# Fitting a nanobody to the loops of a copper-binding protein

A methionine sits among the loops of a copper-binding protein from Sulfitobacter sabulilitoris, offering a flexible, greasy side chain on a surface that also carries a leucine, a histidine and an arginine. That surface is our target site, and the binder is a 113-residue nanobody (VHH).

The target, which may be one domain of the full protein: MMVLRATTALGSRKTGACPMLMITRRSAVLAPLAAVFVPTPARSALRHEVVIRNMAFQPASLSIRPGDSVTWVNRGLSRHTVTGTQGRWNTGVLPPGSAATVTFTELGTHAYFCSIHPSMKGRIIVN

The starting nanobody: DVQLVESGGGLVQPGGSLRLSCAASESIAGIDNLAWYRQGPGEQRELVAVIASGGGTDYADSVKGRFTISRDNAKNMVYLLMSNLRPEDTAVYYCNREGYSPWGQGTQVTVSS

Co-folded model of the target and the binder:
Amino acid sequence: MMVLRATTALGSRKTGACPMLMITRRSAVLAPLAAVFVPTPARSALRHEVVIRNMAFQPASLSIRPGDSVTWVNRGLSRHTVTGTQGRWNTGVLPPGSAATVTFTELGTHAYFCSIHPSMKGRIIVN
Amino acid sequence: DVQLVESGGGLVQPGGSLRLSCAASESIAGIDNLAWYRQGPGEQRELVAVIASGGGTDYADSVKGRFTISRDNAKNMVYLLMSNLRPEDTAVYYCNREGYSPWGQGTQVTVSS
């Protein structure tokens, strides 16, 4: 699914973000023995590219991870759209030379097509 | 409203050639993209070739190297030269500007032995 995330760098993390460090006073009590994992390094979201040319999406099938984004770049001579098959997202019209980016967070297959040229189809597989 | 009338279709053997014509009811010199589409039995209409007013062309992968689109602005004509035809090229072929309605009647191309 397309997810438009307004950045929320606001103070909404009031403190939740700081593991607060009550740390300064860790005395006494046996800390709960939560399964302590060595933290896995946070994976940075990746940006993938799909090129629109020759009346096709290239690649037509692309596998990504949740949170990654996909940029469609129109390198053909015609106008195109990238329209989710269920109608839940749409890049709008992409003139020659333009591009659009969609971020995917839900697992599964996100089929899409060009609404101007409906036989042009593709899919994003979020694993 | 420009009207586009397709002609030149017919029955042809595999490997054969055919040239389709598209006659416009008014000048096409100011019309940017003109295109040929096709619709096979039970299939959705698909874009096969486009030509811009400046002469640039683009083709679907399935026809690239076999089909050639051209336009003659002085005669208000768009052409599709199809060579090395295959049975899967069998379709009704339509000429249109950027896929806008209305569509013409099209011209039938049948590739069969």

The structures and binding effects described here are all computed predictions, and none has been measured. Residues are numbered sequentially along each chain, without an antibody numbering scheme.

In the starting model, the nanobody's Leu47, Val50, Asp58 and Ala60 gather around the target's Met55. Framework residues Asp61 and Lys64 hydrogen-bond to the target's Asn54, while Gln44 rests on its Pro118. Each mutant adds one substitution to the best design so far and is judged against it.

## Facing Met55 and Arg79

We begin with D58E, in the nanobody's CDR2, where the aspartate lies against the target's Met55 and Leu77. Predicted affinity falls. The mutant has no reliable docked arrangement, so there are no new contacts to read. Glutamate keeps the charge but carries it one carbon farther out, a reach that this version of the interface may not accommodate.

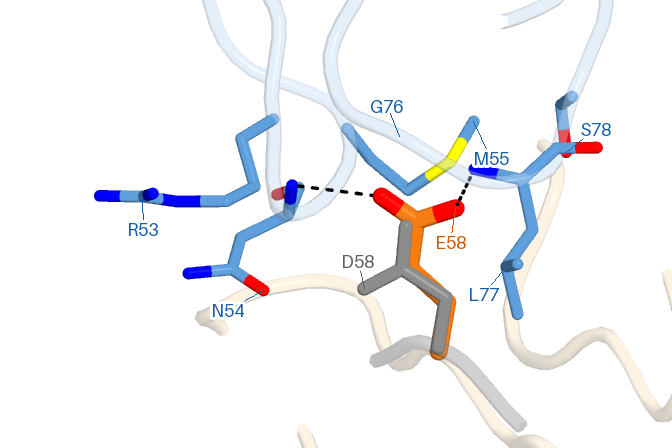
D58E near the target's Asn54, Met55 and Leu77, with the old side chain in gray, the new one in orange and target residues in blue. Dashes in these pictures mark polar contacts in a single prediction; the text goes by what most predictions agree on, which may be fewer bonds.

Y100S replaces a CDR3 tyrosine that hydrogen-bonds to the target's Arg79. This mutant ranks worse than the starting design, and its position on the target is uncertain. Serine also has a hydroxyl, but holds it close to the backbone, probably too far from the arginine to stand in for tyrosine.

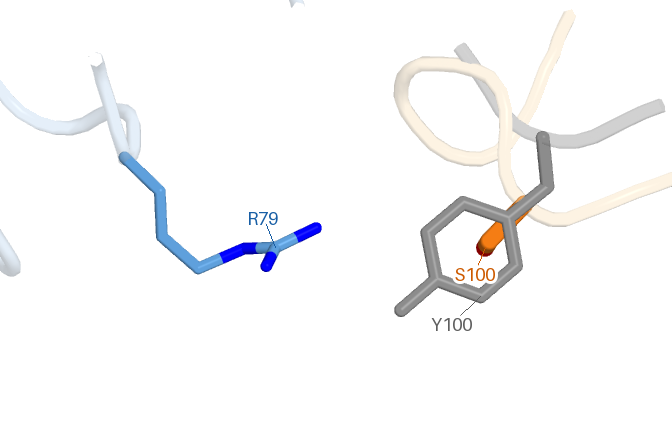
Y100S shown with the target's Arg79.

One position earlier, G99Y puts a tyrosine in place of a glycine that has no consistent contact with the target. The modelled interaction gets stronger. Tyr99 hydrogen-bonds to the backbone of the target's Arg79 and packs against Arg79 and Ile116. The gain plausibly comes from filling unused space with a side chain that offers both a flat nonpolar face and a polar tip. G99Y is carried forward.

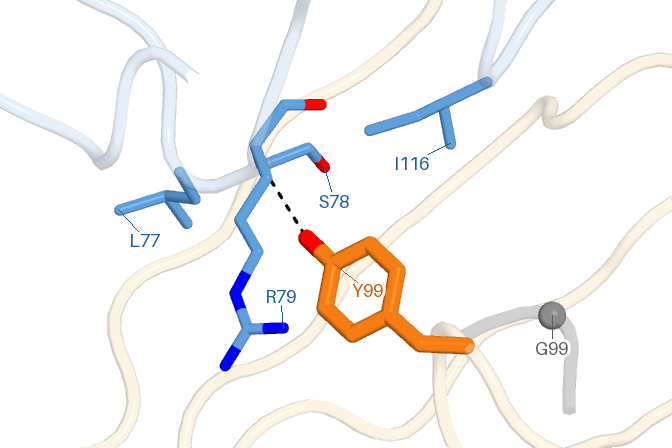
G99Y beside the target's Ser78, Arg79 and Ile116.

Y99W exchanges that tyrosine, with its backbone hydrogen bond and its packing on Arg79 and Ile116, for a larger aromatic. Predicted binding is much weaker, and no convincing complex emerges. Tryptophan is wider and has its hydrogen-bond donor in a different place, so it may be unable to reproduce the tyrosine's fit. Tyr99 stays.

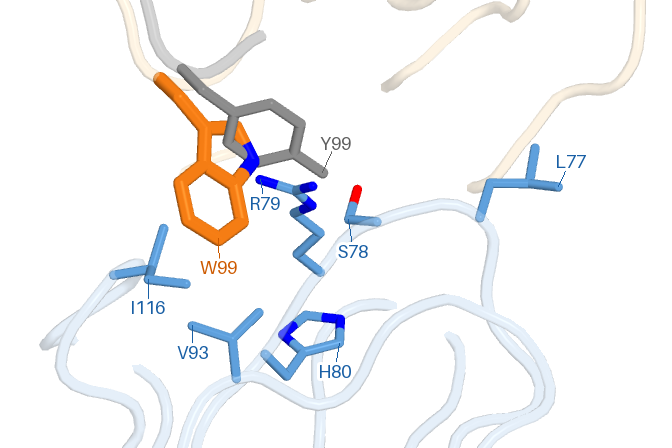
Y99W among the target's Leu77, Arg79, His80 and Ile116.

## Around Leu77 and Ser78

With Tyr99 in place, the nanobody's Asp58 still touches the target's Met55 and Leu77, and also hydrogen-bonds to the Leu77 backbone. D58W swaps it for tryptophan. The substitution is predicted to destabilize the complex severely, leaving no dependable binding geometry. A methionine and a leucine might seem good company for a big ring, but the likely cost is crowding, together with the loss of a carboxylate that engages the backbone.

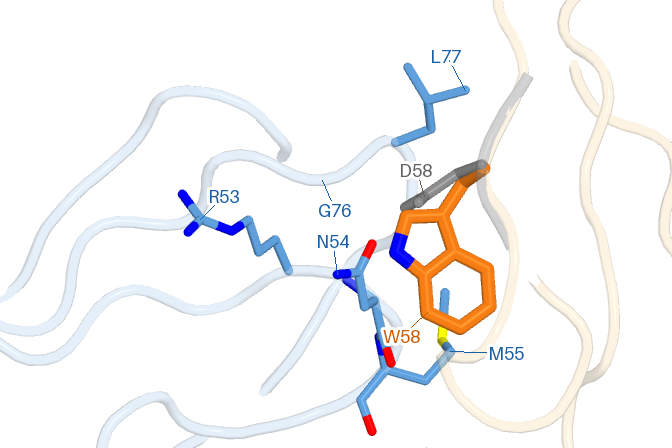
D58W near the target's Asn54, Met55, Gly76 and Leu77.

Next door in CDR2, T57I changes a threonine that only grazes the target's Leu77. Predicted affinity is essentially unchanged. Isoleucine makes the same glancing contact, which suggests that extra hydrophobicity here finds little to work with. The design keeps its threonine.

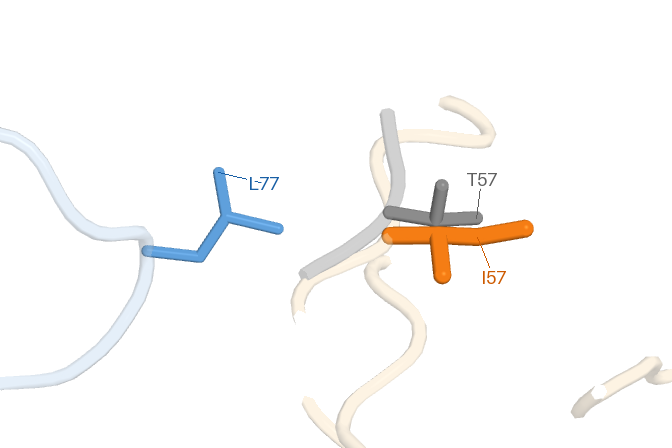
T57I shown with the target's Leu77.

E98R reverses the charge of a CDR3 glutamate that hydrogen-bonds to the target's Ser78. The mutant ranks far worse, and the model cannot place it with confidence. Arginine gives up the carboxylate's ability to accept a hydrogen bond. It also brings a long, positive side chain into the neighborhood of the target's Arg79, so both bulk and repulsion could contribute.

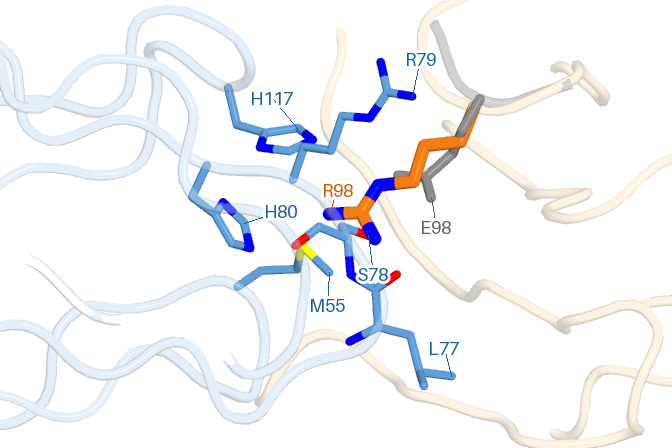
E98R with the target's Ser78, Arg79, His80 and His117.

D58F replaces the nanobody's Asp58 with phenylalanine, again altering the residue that lies on Met55 and Leu77 and bonds to the Leu77 backbone. Predicted affinity falls sharply, with no settled docking to inspect. Phenylalanine is smaller than tryptophan yet suffers a similar setback, hinting that this spot needs polar chemistry that a ring cannot supply.

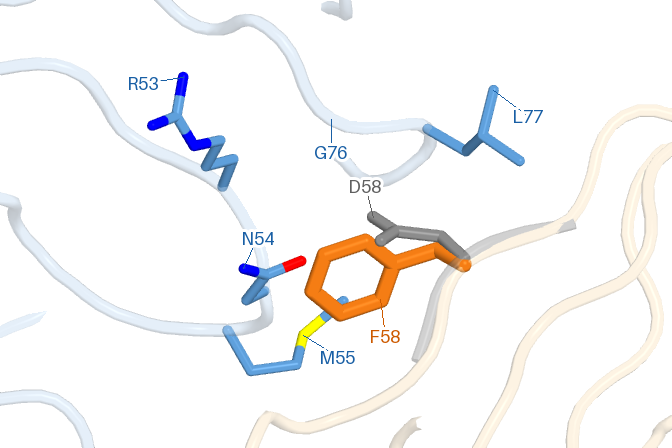
D58F near the target's Asn54, Met55, Gly76 and Leu77.

G56A adds a methyl group to a CDR2 glycine that just brushes the target's Leu77. Predicted binding is stronger. Ala56 now packs against the leucine, and elsewhere the nanobody's Glu98 gains packing against the target's Ser78. The methyl probably closes a small gap beside a nonpolar side chain, and alanine may also make the loop less floppy. The best design so far now carries G56A and G99Y.

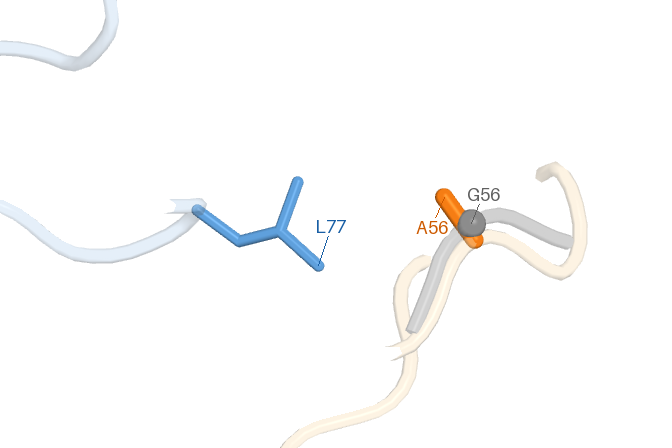
G56A next to the target's Leu77.

## Hydrogen bonds along the target's loops

In CDR1, the nanobody's Asn33 hydrogen-bonds to the backbone of the target's Leu77. N33D keeps its shape while turning the amide into an acid. The modelled interaction gets much weaker, and the mutant finds no well-defined place on the target. Asparagine can donate a hydrogen bond, whereas charged aspartate can only accept. If the partner is the backbone carbonyl, the substitution would set two acceptors face to face.

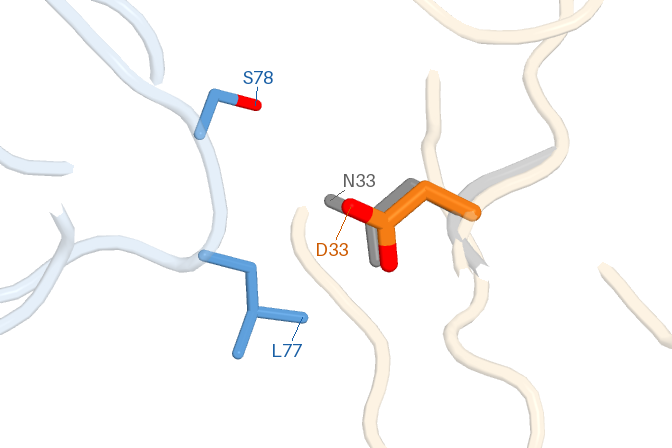
N33D beside the target's Leu77 and Ser78.

Y99F removes just the hydroxyl from the nanobody's Tyr99, which bonds to the target's Arg79 backbone and leans on Arg79 and Ile116. Predicted affinity drops steeply, and the docking becomes unreliable. Since the ring is retained, the hydroxyl looks like the important loss. Taken with the tryptophan mutant, this suggests that aromatic character alone is not enough here.

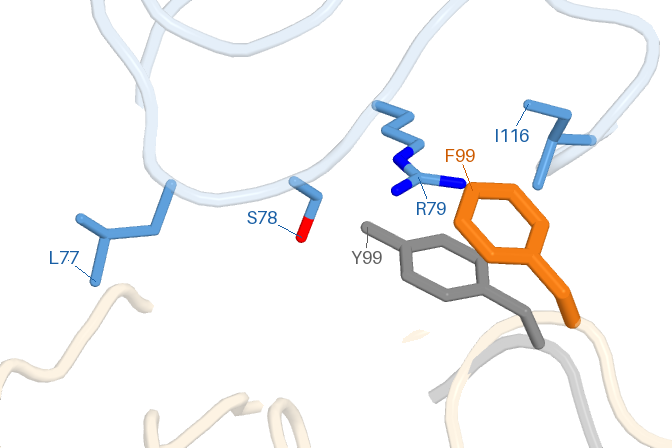
Y99F with the target's Ser78, Arg79 and Ile116.

E98R is now tried in the design containing Ala56, where the nanobody's Glu98 both hydrogen-bonds to the target's Ser78 and packs against it. Once again, predicted binding is far weaker and no trustworthy complex forms in the model. The same result in both backgrounds supports the idea that a long, positive side chain is a poor match for this part of the target.

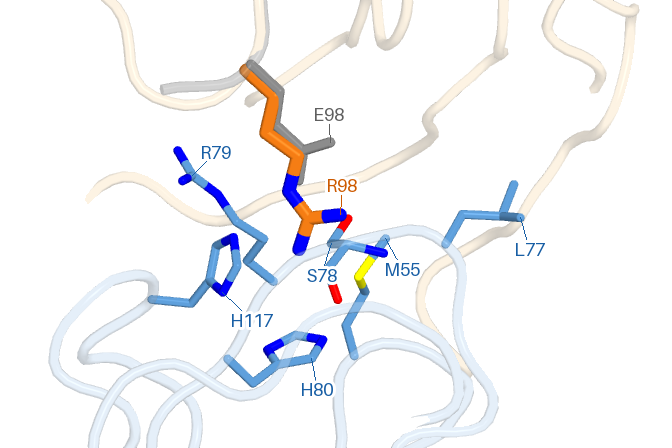
E98R with the target's Leu77, Ser78, Arg79 and His80.

D58E also returns, this time alongside Ala56 and Tyr99. The aspartate it replaces contacts the target's Met55 and Leu77 and bonds to the Leu77 backbone. Here the substitution is predicted to stabilize the complex. Glu58 hydrogen-bonds to the backbones of both Asn54 and Leu77, and packs against Asn54, Met55, Gly76 and Leu77. The design comes out ahead even though the nanobody's Ala60 loses its contact with Met55 and Glu98 loses its packing on Ser78.

The longer side chain appears to bridge two target loops. Why, then, did it rank worse in the starting design? Perhaps Tyr99 and Ala56 seat the nanobody so that the extra reach becomes useful, though these mutants cannot tell us whether one or both are needed. D58E joins the best design so far.

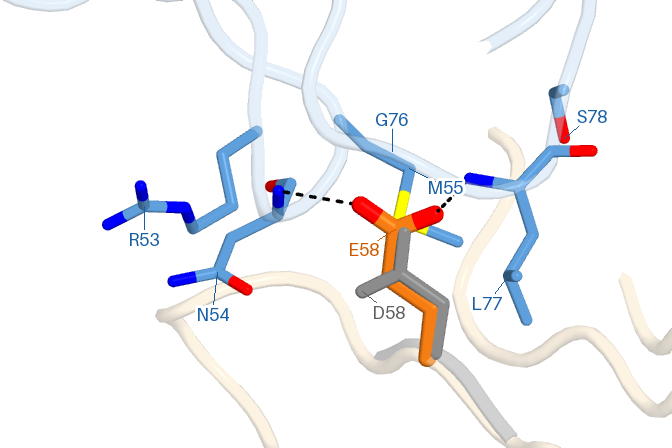
D58E among the target's Asn54, Met55, Gly76 and Leu77.

## CDR2 and the rim of the interface

S101G removes the side chain of a CDR3 serine that has no lasting contact with the target. The mutant ranks worse. Glycine makes no steady contact either, but framework interactions disappear: the nanobody's Gln44 no longer packs on the target's Pro118, and its Asp61 loses a hydrogen bond to the target's Gln58. A more flexible CDR3 might shift how the whole domain sits, although the local contacts do not explain the effect.

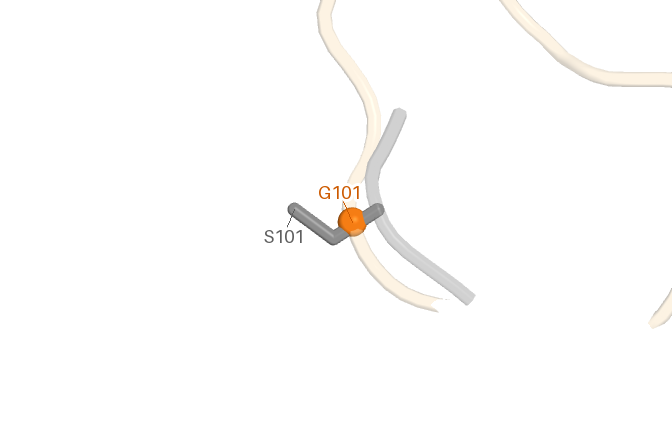
S101G, with no target residue close enough to be drawn.

E58Q turns the nanobody's Glu58 into its neutral amide, at the position that bonds to the target's Asn54 and Leu77 backbones and touches Met55 and Gly76. Predicted affinity falls a long way, and there is no credible arrangement of the complex. Glutamine has the same length, so reach alone seems insufficient. The bridge probably depends on the negative charge, or on having both oxygens available as acceptors.

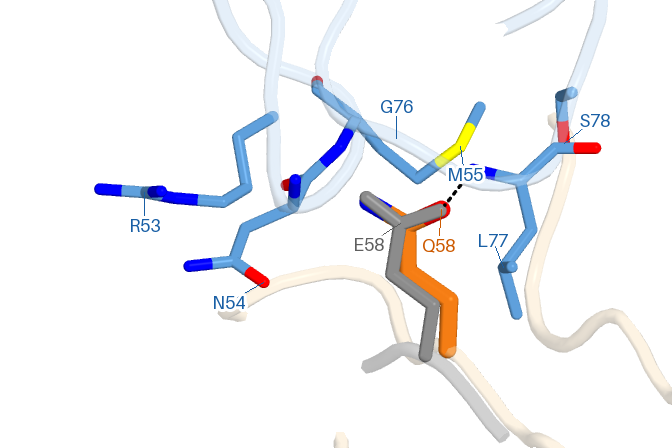
E58Q among the target's Asn54, Met55, Gly76 and Leu77.

Y59F takes the hydroxyl off a CDR2 tyrosine that only skims the target's Asn54 and Met55. The modelled interaction stays about as strong as before. Phenylalanine is equally peripheral, and the nanobody's Val50 loses a contact with the target's Leu77 at no evident cost. Unlike the hydroxyl at position 99, this one seems to contribute little, and the substitution is not kept.

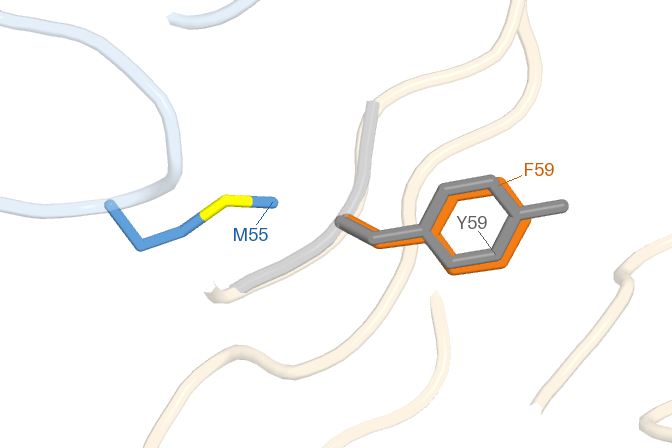
Y59F shown with the target's Met55.

A52N places a larger, polar residue at a CDR2 alanine with no regular contact with the target. The mutant ranks about level with the best design so far. Asn52 reaches only the fringe of the target's Leu77, apparently too lightly to matter, and the alanine is retained.

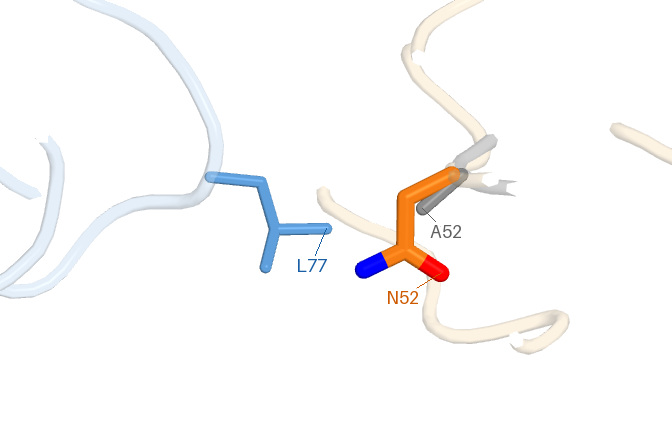
A52N near the target's Leu77.

## What this target wants

The best design overall combines G56A, D58E and G99Y. It ranks far better than the starting nanobody, though its predicted interface is only moderately confident.

Its sequence: DVQLVESGGGLVQPGGSLRLSCAASESIAGIDNLAWYRQGPGEQRELVAVIASGGATEYADSVKGRFTISRDNAKNMVYLLMSNLRPEDTAVYYCNREYYSPWGQGTQVTVSS

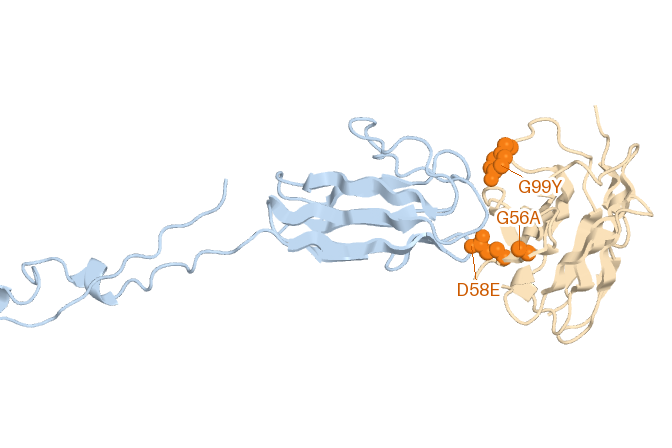
The final complex, with the target in pale blue, the nanobody in pale orange and the side chains that differ from the start as orange spheres.

The predictions favor a binder that combines nonpolar packing with well-placed hydrogen bonds to the target's loop backbones. On the nanobody, that means an amide at Asn33 for the Leu77 backbone, an acid at Glu98 for Ser78, and a tyrosine at 99, whose ring and hydroxyl suit Arg79 and Ile116. Position 58 favors a carboxylate, with glutamate bridging Asn54 and Leu77 in the design that already has Ala56 and Tyr99.

For packing, the models favor a small methyl group at binder position 56, against the target's Leu77. The nanobody's Leu47 and Val50 cover Met55, Gln44 meets Pro118 and Ser119, and Asp61 bonds to the target's Asn54 and Gln58. Those four binder positions were never varied, so their preferences remain untested.

The predictions argue against aromatics or glutamine at binder position 58, aspartate at 33, arginine at 98, and phenylalanine or tryptophan at 99. They also favor keeping Ser101 over glycine and, at least in the starting design, Tyr100 over serine. Positions 52, 57 and 59 tolerate the substitutions tried but gain nothing from them, so the chemistry that seems to matter most is that facing the target's Asn54–Met55 and Gly76–Arg79 loops.